# A nanobody against a Chryseobacterium RelE/ParE toxin

The most distinctive residue of this site is an aspartate on a target helix, with acidic neighbors on one side and a hydrophobic patch on the other. The target is a type II toxin-antitoxin system RelE/ParE family toxin from Chryseobacterium, and the binder is a 114-residue nanobody. Nothing here was made or tested at the bench; all structures and outcomes were computed.

Target sequence: MQERQAVVISEDVLDYLAELSYVLFKNGYFDYFENALNYVDDIYNDIFRYIYIAKRIKVHAKHRDFGDFYFVIKTNRRTAWHIYFIEKDKIYYITKILNNHLETARFLNM

Starting nanobody: QVQLQESGGGLVQAGGSLRLSCAASGSDVSNYRMGWYRQAPGKQREFVAISWGRLTIYAGSVKGRFTISRDNAKNTVYLQMNSLEPEDTAVYYCNVRIDRVDYWGQGTQVTVSA

A model of the two together, with the target as the first chain:
Amino acid sequence: MQERQAVVISEDVLDYLAELSYVLFKNGYFDYFENALNYVDDIYNDIFRYIYIAKRIKVHAKHRDFGDFYFVIKTNRRTAWHIYFIEKDKIYYITKILNNHLETARFLNM
Amino acid sequence: QVQLQESGGGLVQAGGSLRLSCAASGSDVSNYRMGWYRQAPGKQREFVAISWGRLTIYAGSVKGRFTISRDNAKNTVYLQMNSLEPEDTAVYYCNVRIDRVDYWGQGTQVTVSA
Repeated sequence: MQERQAVVISEDVLDYLAELSYVLFKNGYFDYFENALNYVDDIYNDIFRYIYIAKRIKVHAKHRDFGDFYFVIKTNRRTAWHIYFIEKDKIYYITKILNNHLETARFLNM
Repeated sequence: QVQLQESGGGLVQAGGSLRLSCAASGSDVSNYRMGWYRQAPGKQREFVAISWGRLTIYAGSVKGRFTISRDNAKNTVYLQMNSLEPEDTAVYYCNVRIDRVDYWGQGTQVTVSA
């Protein structure tokens, strides 16, 4: 069995995920905070699984500051998370995470 | 199959401090979300503190008074509870989430007297 490359989640992505849990609950997307935490935790754990098997997509030139490639994690039929990464020295670095609804709104507010 | 064992609960006067420990066995939990929850009589279980990698999240009611920490070498998570109030009285549960499955300890009672 081929040894899998290590995966490193950047502090910015970890901070985003933690804030996302709170924002999702505060804005009423989940009735219970634990459900928001579980939703985000499921995304976190799926990164370590999908990075080895998901189709990697080259990042568009206008978003190259996000990373070199991304893959997609679908959490329901209308929400897909784009997981951006770079590969350096046999390590995957997860550099940014956005969903398809937040990408345009958050982009304008940066 | 991970097992969690809480310790450190007890009776304390208001304003006092307690430190809870949760030792995990059966699996290395270093990379998984762990946390503390509590349940008072007649209420739903509520989140208290979550340790998530290098990040921590606290319920608003305990922020600034409680501190979660981990010792990965001992496969253990801690909850330092300072400035305790009677409203903190509850059974405190340790939790770890592994591959979408929640595992819980049996709980430890914390009672804060006026």

Numbering is sequential along each chain, not by an antibody scheme, and mutations always refer to the binder. That aspartate, target Asp41, was initially met by the binder's Arg33 (CDR1), Trp52 (CDR2) and Arg97 (CDR3). Binder framework residues Tyr37 and Phe47 rested on target Glu34 and Phe33, respectively.

## Mutant 1: R54S+D99S+R100Y

In CDR2, Arg54 formed a salt bridge with target Glu11. In CDR3, Asp99 grazed target Asn45, and Arg100 paired with target Asp42 and Asp46. Predicted target engagement was comparable to the starting design's, which was kept. Ser54 hydrogen-bonded to target Asp15, Ser99 still grazed Asn45, and Tyr100 lay against Asp42, Asn45 and Asp46, hydrogen-bonding to the last. These contacts may have offset the lost salt bridges.

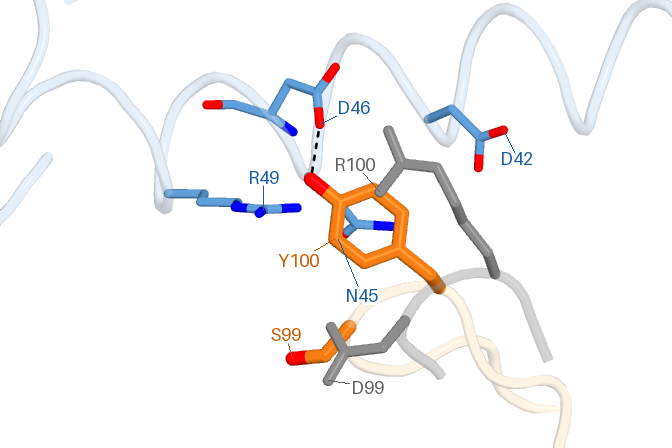
R100Y and D99S near target Asp42, Asn45, Asp46 and Arg49, with old side chains gray, new ones orange and target residues blue. These views use one predicted model apiece and draw its polar contacts as dashes; the text counts only contacts that most of the models share.

## Mutant 2: R33E+R97K+R100N

Arg33 hydrogen-bonded to target Asn38 and the Leu37 backbone, Arg97 bridged target Asp41 and Asp42, and Arg100 paired with the aspartates as before. Judged against the starting design, the modelled hold was looser. No reliable pose emerged, but removing two positive charges and adding a negative one probably suited this acidic helix poorly.

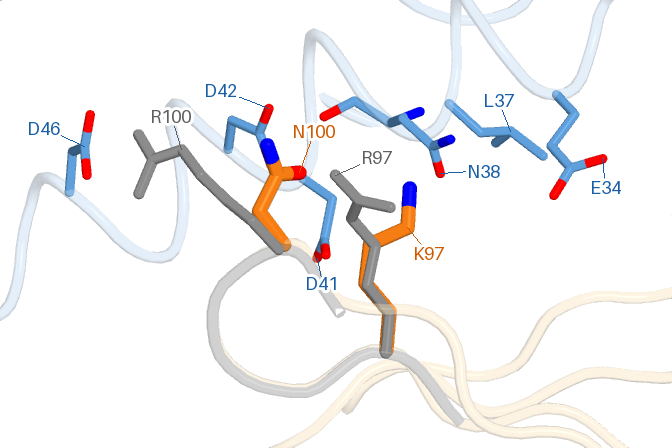
R100N and R97K, laid onto the earlier pose, near target Asn38, Asp41, Asp42 and Asp46.

## Mutant 3: R33Y+L55Y+R100P

Alongside the same Arg33 and Arg100, this changed CDR2's Leu55, which sat on target Leu14 and Ala18. With these mutations, predicted affinity fell. The binder could not be placed with confidence; tyrosine may have crowded position 55, or proline distorted CDR3.

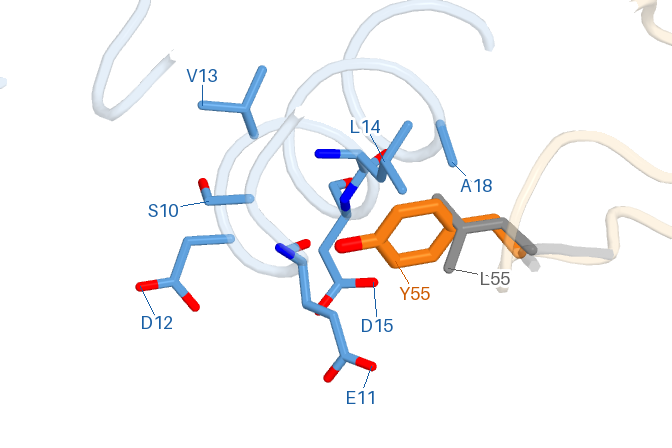
L55Y, laid onto the earlier pose, near target Glu11, Leu14, Asp15 and Ala18.

## Mutant 4: R54M+Y58K+D102E

Arg54 paired with target Glu11, Tyr58 in CDR2 had no steady contact, and Asp102 in CDR3 sat near the like-charged target Glu34. The combination seemed to enhance computed affinity and became the best design so far. Met54 just reached target Leu14, Lys58 brushed target Tyr22, and Glu102 remained near Glu34. Binder Phe47 gained target Leu37, but such light changes hardly explain the gain.

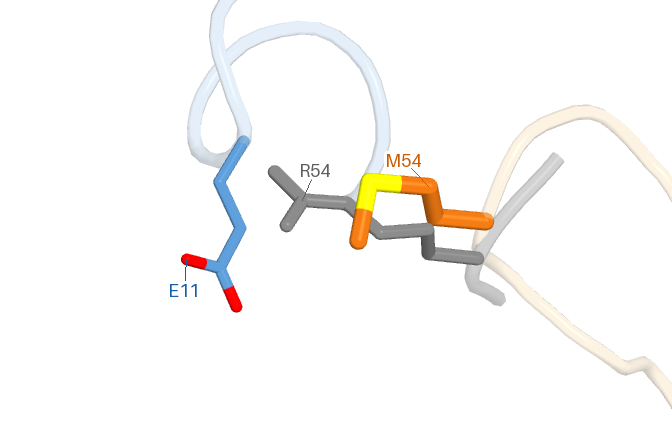
R54M beside target Glu11.

## Mutant 5: R33K+I50L+R97L

Arg33 hydrogen-bonded to target Asn38, CDR2's Ile50 rested on target Leu37, and Arg97 bridged target Asp41 and Asp42. This sequence was predicted to bind much more loosely. Its pose was uncertain, though leucine at 97 could not have replaced the salt bridges.

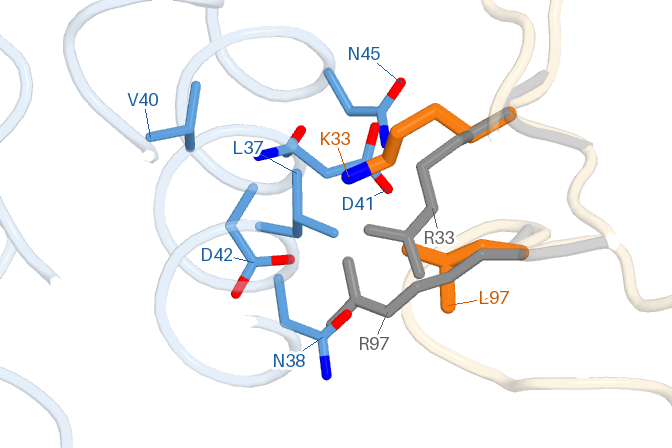
R97L and R33K, laid onto the earlier pose, near target Asn38, Asp41 and Asp42.

## Mutant 6: I57V+R97G+R100K

CDR2's Ile57 lay against target Ala18, Tyr22 and Phe33, while Arg97 and Arg100 paired with the target's aspartates. Predicted engagement was greatly reduced, and no pose was dependable. Losing the Arg97 side chain was the likeliest cause, although valine would also fill less of the hydrophobic patch.

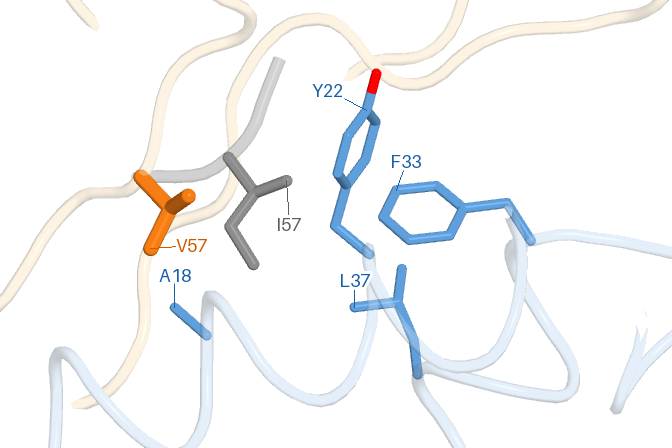
I57V among target Ala18, Tyr22, Phe33 and Leu37.

## Mutant 7: G53T+R100A+E102D

Gly53 in CDR2 skimmed target Tyr44, Arg100 bridged target Asp42 and Asp46, and Glu102 lay near target Glu34. Against the best design so far, the modelled grip was looser, with no trustworthy pose. Threonine may have crowded Tyr44, and alanine, unlike the earlier tyrosine, offered the aspartates no polar partner.

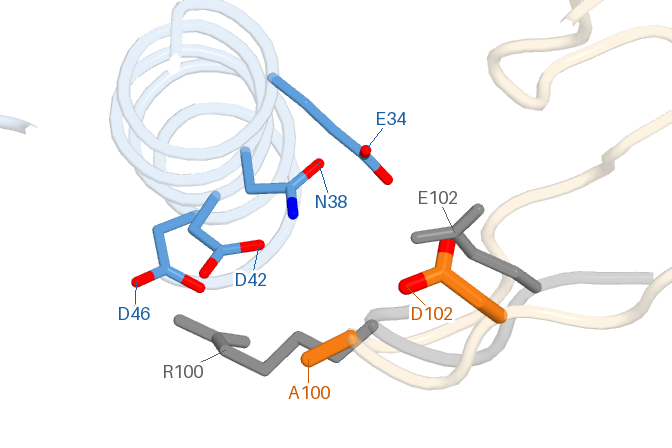
R100A and E102D near target Glu34, Asn38, Asp42 and Asp46.

## Mutant 8: R33L+G53A+R100K

Arg33 met target Asn38 and Asp41, Gly53 skimmed target Tyr44, and Arg100 held its salt bridges. Predicted affinity rose sharply, making this the best design so far. Leu33 packed against target Leu37 and Asp41, Ala53 settled on Tyr44, and Lys100 only grazed target Asp42. The binder's framework Gln44 and Arg45 reached target Tyr32, Gln44 also hydrogen-bonded to the target Asp31 backbone, and Glu102 no longer lay close to target Glu34. Broader packing plausibly outweighed the lost salt bridges.

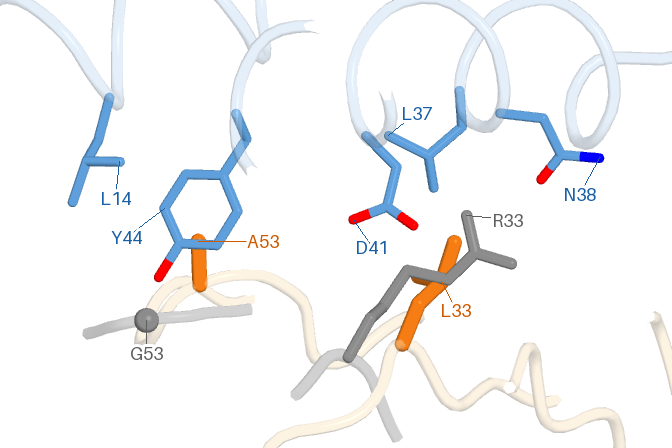
R33L and G53A near target Leu37, Asn38, Asp41 and Tyr44.

## Mutant 9: K58R+R97Y+K100Y

Lys58 had no steady partner, Arg97 bound target Asn38, Asp41 and Asp42, and Lys100 grazed Asp42. These mutations seemed to diminish computed affinity severely, leaving the pose unresolved. Since Tyr100 had been tolerated in mutant 1, suspicion fell mainly on removing Arg97.

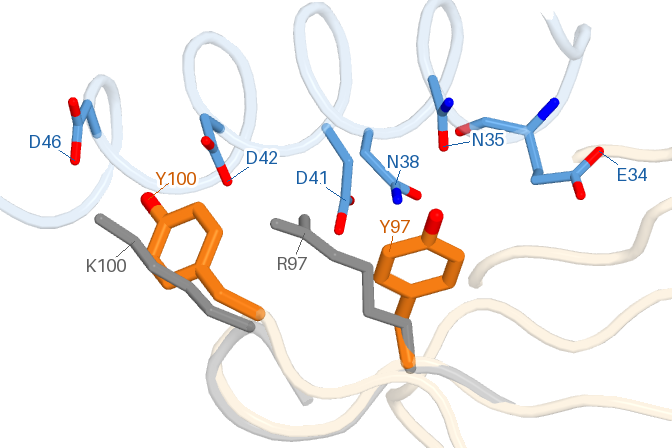
R97Y and K100Y, laid onto the earlier pose, near target Asn38, Asp41, Asp42 and Asp46.

## Mutant 10: W52Q+L55F+I57M

Trp52 spanned target Leu14, Leu17, Ala18, Leu37, Val40 and Tyr44 and hydrogen-bonded to Asp41. Leu55 touched target Leu14, and Ile57 target Ala18. The sequence was predicted to bind far more loosely, in no well-defined orientation. Reshaping all three side chains probably spoiled CDR2's fit to the hydrophobic patch.

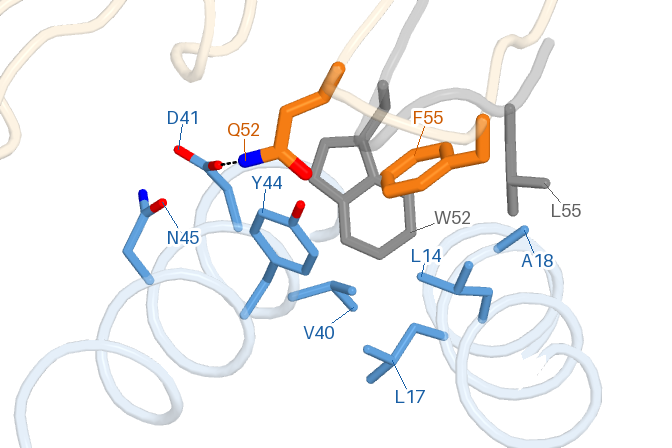
W52Q and L55F near target Leu14, Ala18, Val40, Asp41 and Tyr44.

## Mutant 11: A53F+K58R+K100R

Ala53 rested on target Tyr44, Lys58 was free, and Lys100 grazed target Asp42. Modelled engagement was strongly reduced, and no convincing pose was found. Arg100 had been accommodated before, so a bulky phenylalanine against Tyr44 was the likelier problem, though Arg58 was not cleared.

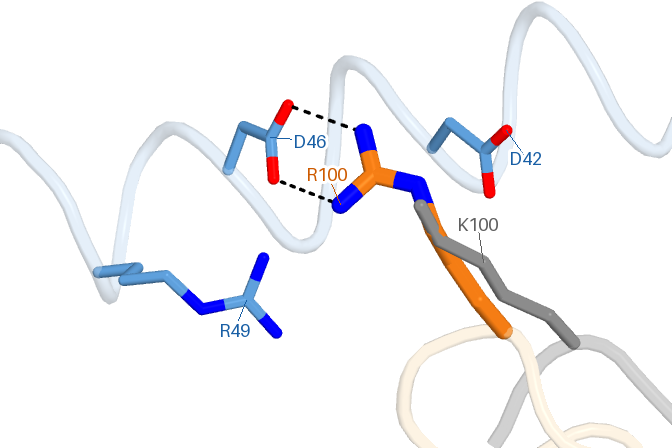
K100R near target Asp42, Asp46 and Arg49.

## Mutant 12: L33I+A59I+R97N

Leu33 lay on target Leu37 and Asp41, Ala59 in CDR2 made no lasting contact, and Arg97 bridged target Asp41 and Asp42. Relative to the best design so far, the predicted hold was much looser, and the pose uncertain. Short, neutral asparagine presumably could not stand in for Arg97.

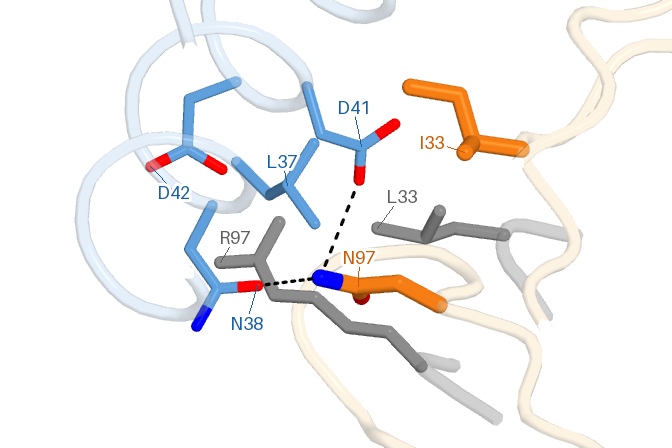
R97N and L33I near target Leu37, Asn38, Asp41 and Asp42.

## Mutant 13: L33R+K58S+E102D

Leu33 packed as before, Lys58 was free, and Glu102 hydrogen-bonded to target Asn38. With these mutations, computed affinity fell steeply. Arg33 hydrogen-bonded to Asn38 and the target Leu37 backbone, Asp102 kept the Asn38 bond, and Ser58 found no partner. Binder Gln44, Arg45 and Trp52 lost target Asp31, Tyr32 and Leu37, respectively, which may explain the fall.

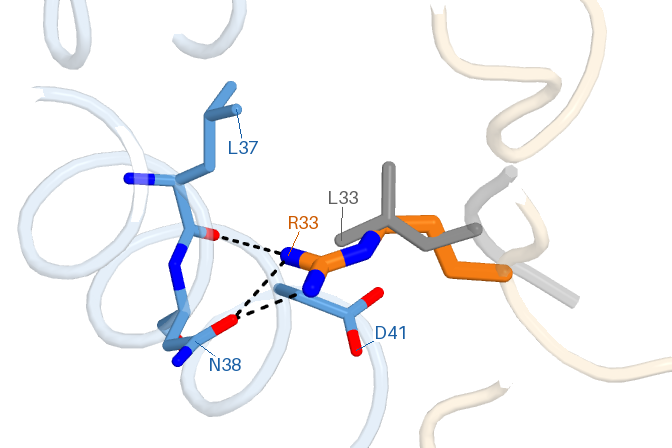
L33R beside target Leu37, Asn38 and Asp41.

## Mutant 14: I57W+R97Q+E102T

Ile57 touched target Ala18, Arg97 paired with target Asp41 and Asp42, and Glu102 bonded to target Asn38. The set seemed to diminish predicted affinity greatly and gave no reliable pose. Glutamine lacked Arg97's charge, and tryptophan may have been too large at 57.

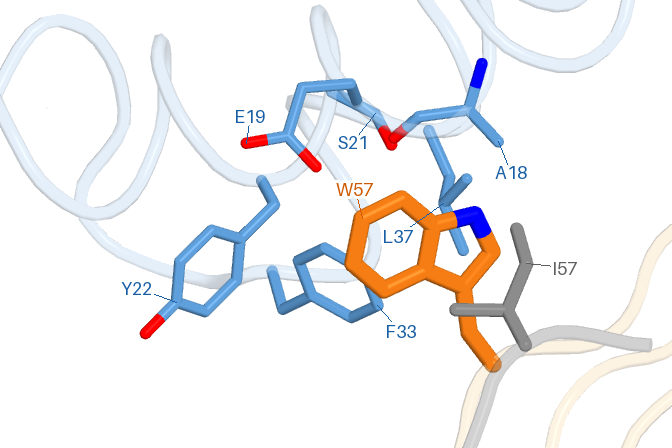
I57W near target Ala18, Ser21, Tyr22, Phe33 and Leu37.

## Mutant 15: L33R+W52N+A53G

Leu33 rested on target Leu37 and Asp41, Trp52 covered the hydrophobic patch, and Ala53 met target Tyr44. This sequence was predicted to bind more tightly and became the best design so far.

The pose shifted. Asn52 hydrogen-bonded to target Asp41 and Asn45 and made a backbone hydrogen bond with Tyr44, which Gly53 only skimmed. Arg33 formed a salt bridge with Asp41. The framework lost target Asp31 and Tyr32, but Met54 packed onto target Ile9 and Leu14. Removing the tryptophan apparently let CDR2 reseat itself, which could explain why Arg33 fared differently than in mutant 13.

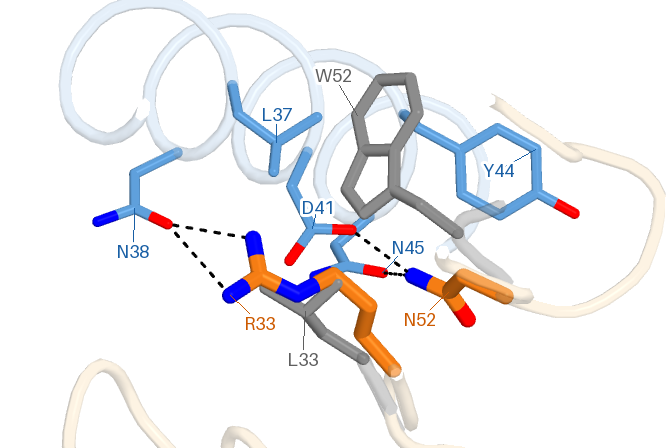
W52N and L33R near target Asn38, Asp41, Tyr44 and Asn45, with the old binder laid onto the new pose.

## Mutant 16: L55I+I57N+R97I

Leu55 now touched target Ala18 and Tyr44, Ile57 lay on target Ala18, Tyr22 and Leu37, and Arg97 kept its salt bridges. Predicted engagement was greatly reduced, with no dependable pose. A polar residue facing the hydrophobic patch and a hydrophobic one facing the aspartates were both probable mismatches.

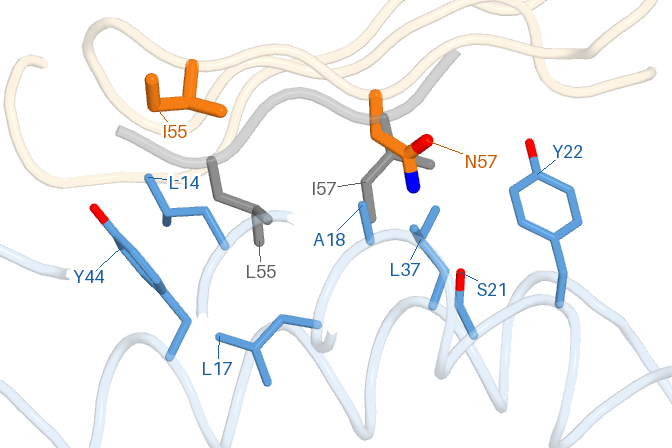
I57N and L55I, laid onto the earlier pose, near target Ala18, Tyr22, Leu37 and Tyr44.

## Mutant 17: N52W+M54R+I57V

Asn52 bonded to target Asp41, Tyr44 and Asn45, Met54 nestled among target Val8, Ile9, Leu14 and Phe48, and Ile57 sat as before. Against the best design so far, the modelled hold was far looser. In a shifted pose, Trp52 kept the Asp41 bond but not Asn45, Arg54 only hydrogen-bonded to the Ile9 backbone, and Val57 touched target Ala18 and Phe33. Losing methionine's hydrophobic seat probably contributed.

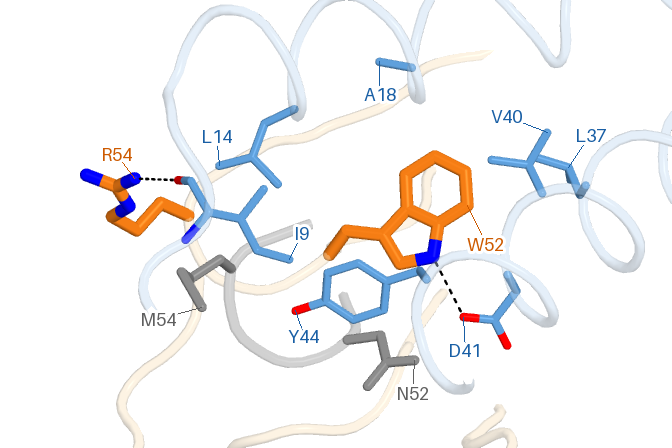
N52W and M54R near target Ile9, Leu14, Asp41 and Tyr44.

## Mutant 18: L55R+T56Q+K58M

Leu55 packed on target Ala18 and Tyr44, neighboring Thr56 brushed Ala18, and Lys58 made a backbone hydrogen bond with target Tyr22. With these mutations, predicted affinity fell sharply. Arg55 gained salt bridges to target Glu11 and Asp15, while Gln56 and Met58 found no steady partner. The pose moved and Asn52 lost Asp41 and Tyr44, apparently a poor exchange.

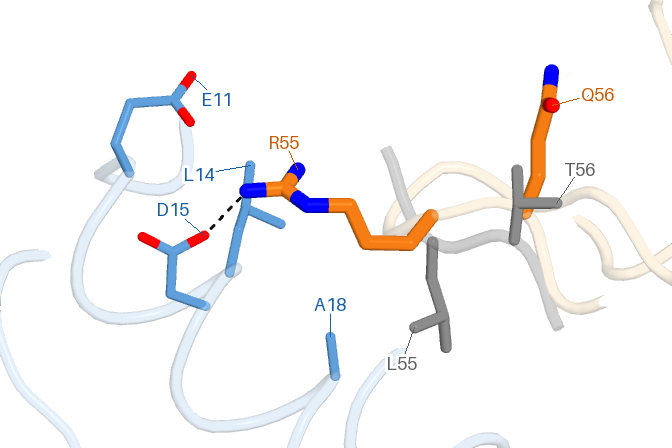
L55R and T56Q near target Glu11, Leu14, Asp15 and Ala18, with the old binder laid onto the new pose.

## What this target wants

Mutant 15 was the best overall. It carried W52N+R54M+Y58K+R100K+D102E relative to the start and was predicted to bind far better, with a confidently modelled interface.

Final nanobody: QVQLQESGGGLVQAGGSLRLSCAASGSDVSNYRMGWYRQAPGKQREFVAISNGMLTIKAGSVKGRFTISRDNAKNTVYLQMNSLEPEDTAVYYCNVRIDKVEYWGQGTQVTVSA

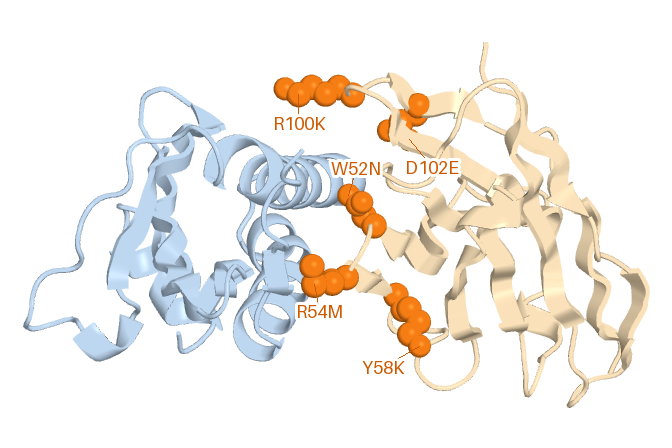
The final complex, with the target pale blue, the binder pale orange and side chains that differ from the start as orange spheres.

No mutation was tried alone, so individual credit remains an inference. At the acidic helix, the predictions favored binder Arg97 against target Asp41 and Asp42; every mutant replacing it lost ground, even with lysine. Binder position 33 took leucine alongside Trp52, or arginine paired with Asp41 alongside Asn52. Salt bridges from binder positions 54 and 100 were dispensable.

In CDR2, the predictions favored Asn52 for hydrogen bonding around target Asp41, Tyr44 and Asn45, glycine or alanine at 53, and hydrophobic Met54, Leu55 and Ile57 for the patch around target Ile9, Leu14, Ala18 and Tyr22. Binder Lys58 added a backbone bond to Tyr22, while framework Tyr37 and Phe47 covered target Phe33, Glu34 and Leu37. They disfavored removing Arg97, adding bulk at 53, replacing Leu55 or Ile57, and trading CDR2's packing for peripheral salt bridges.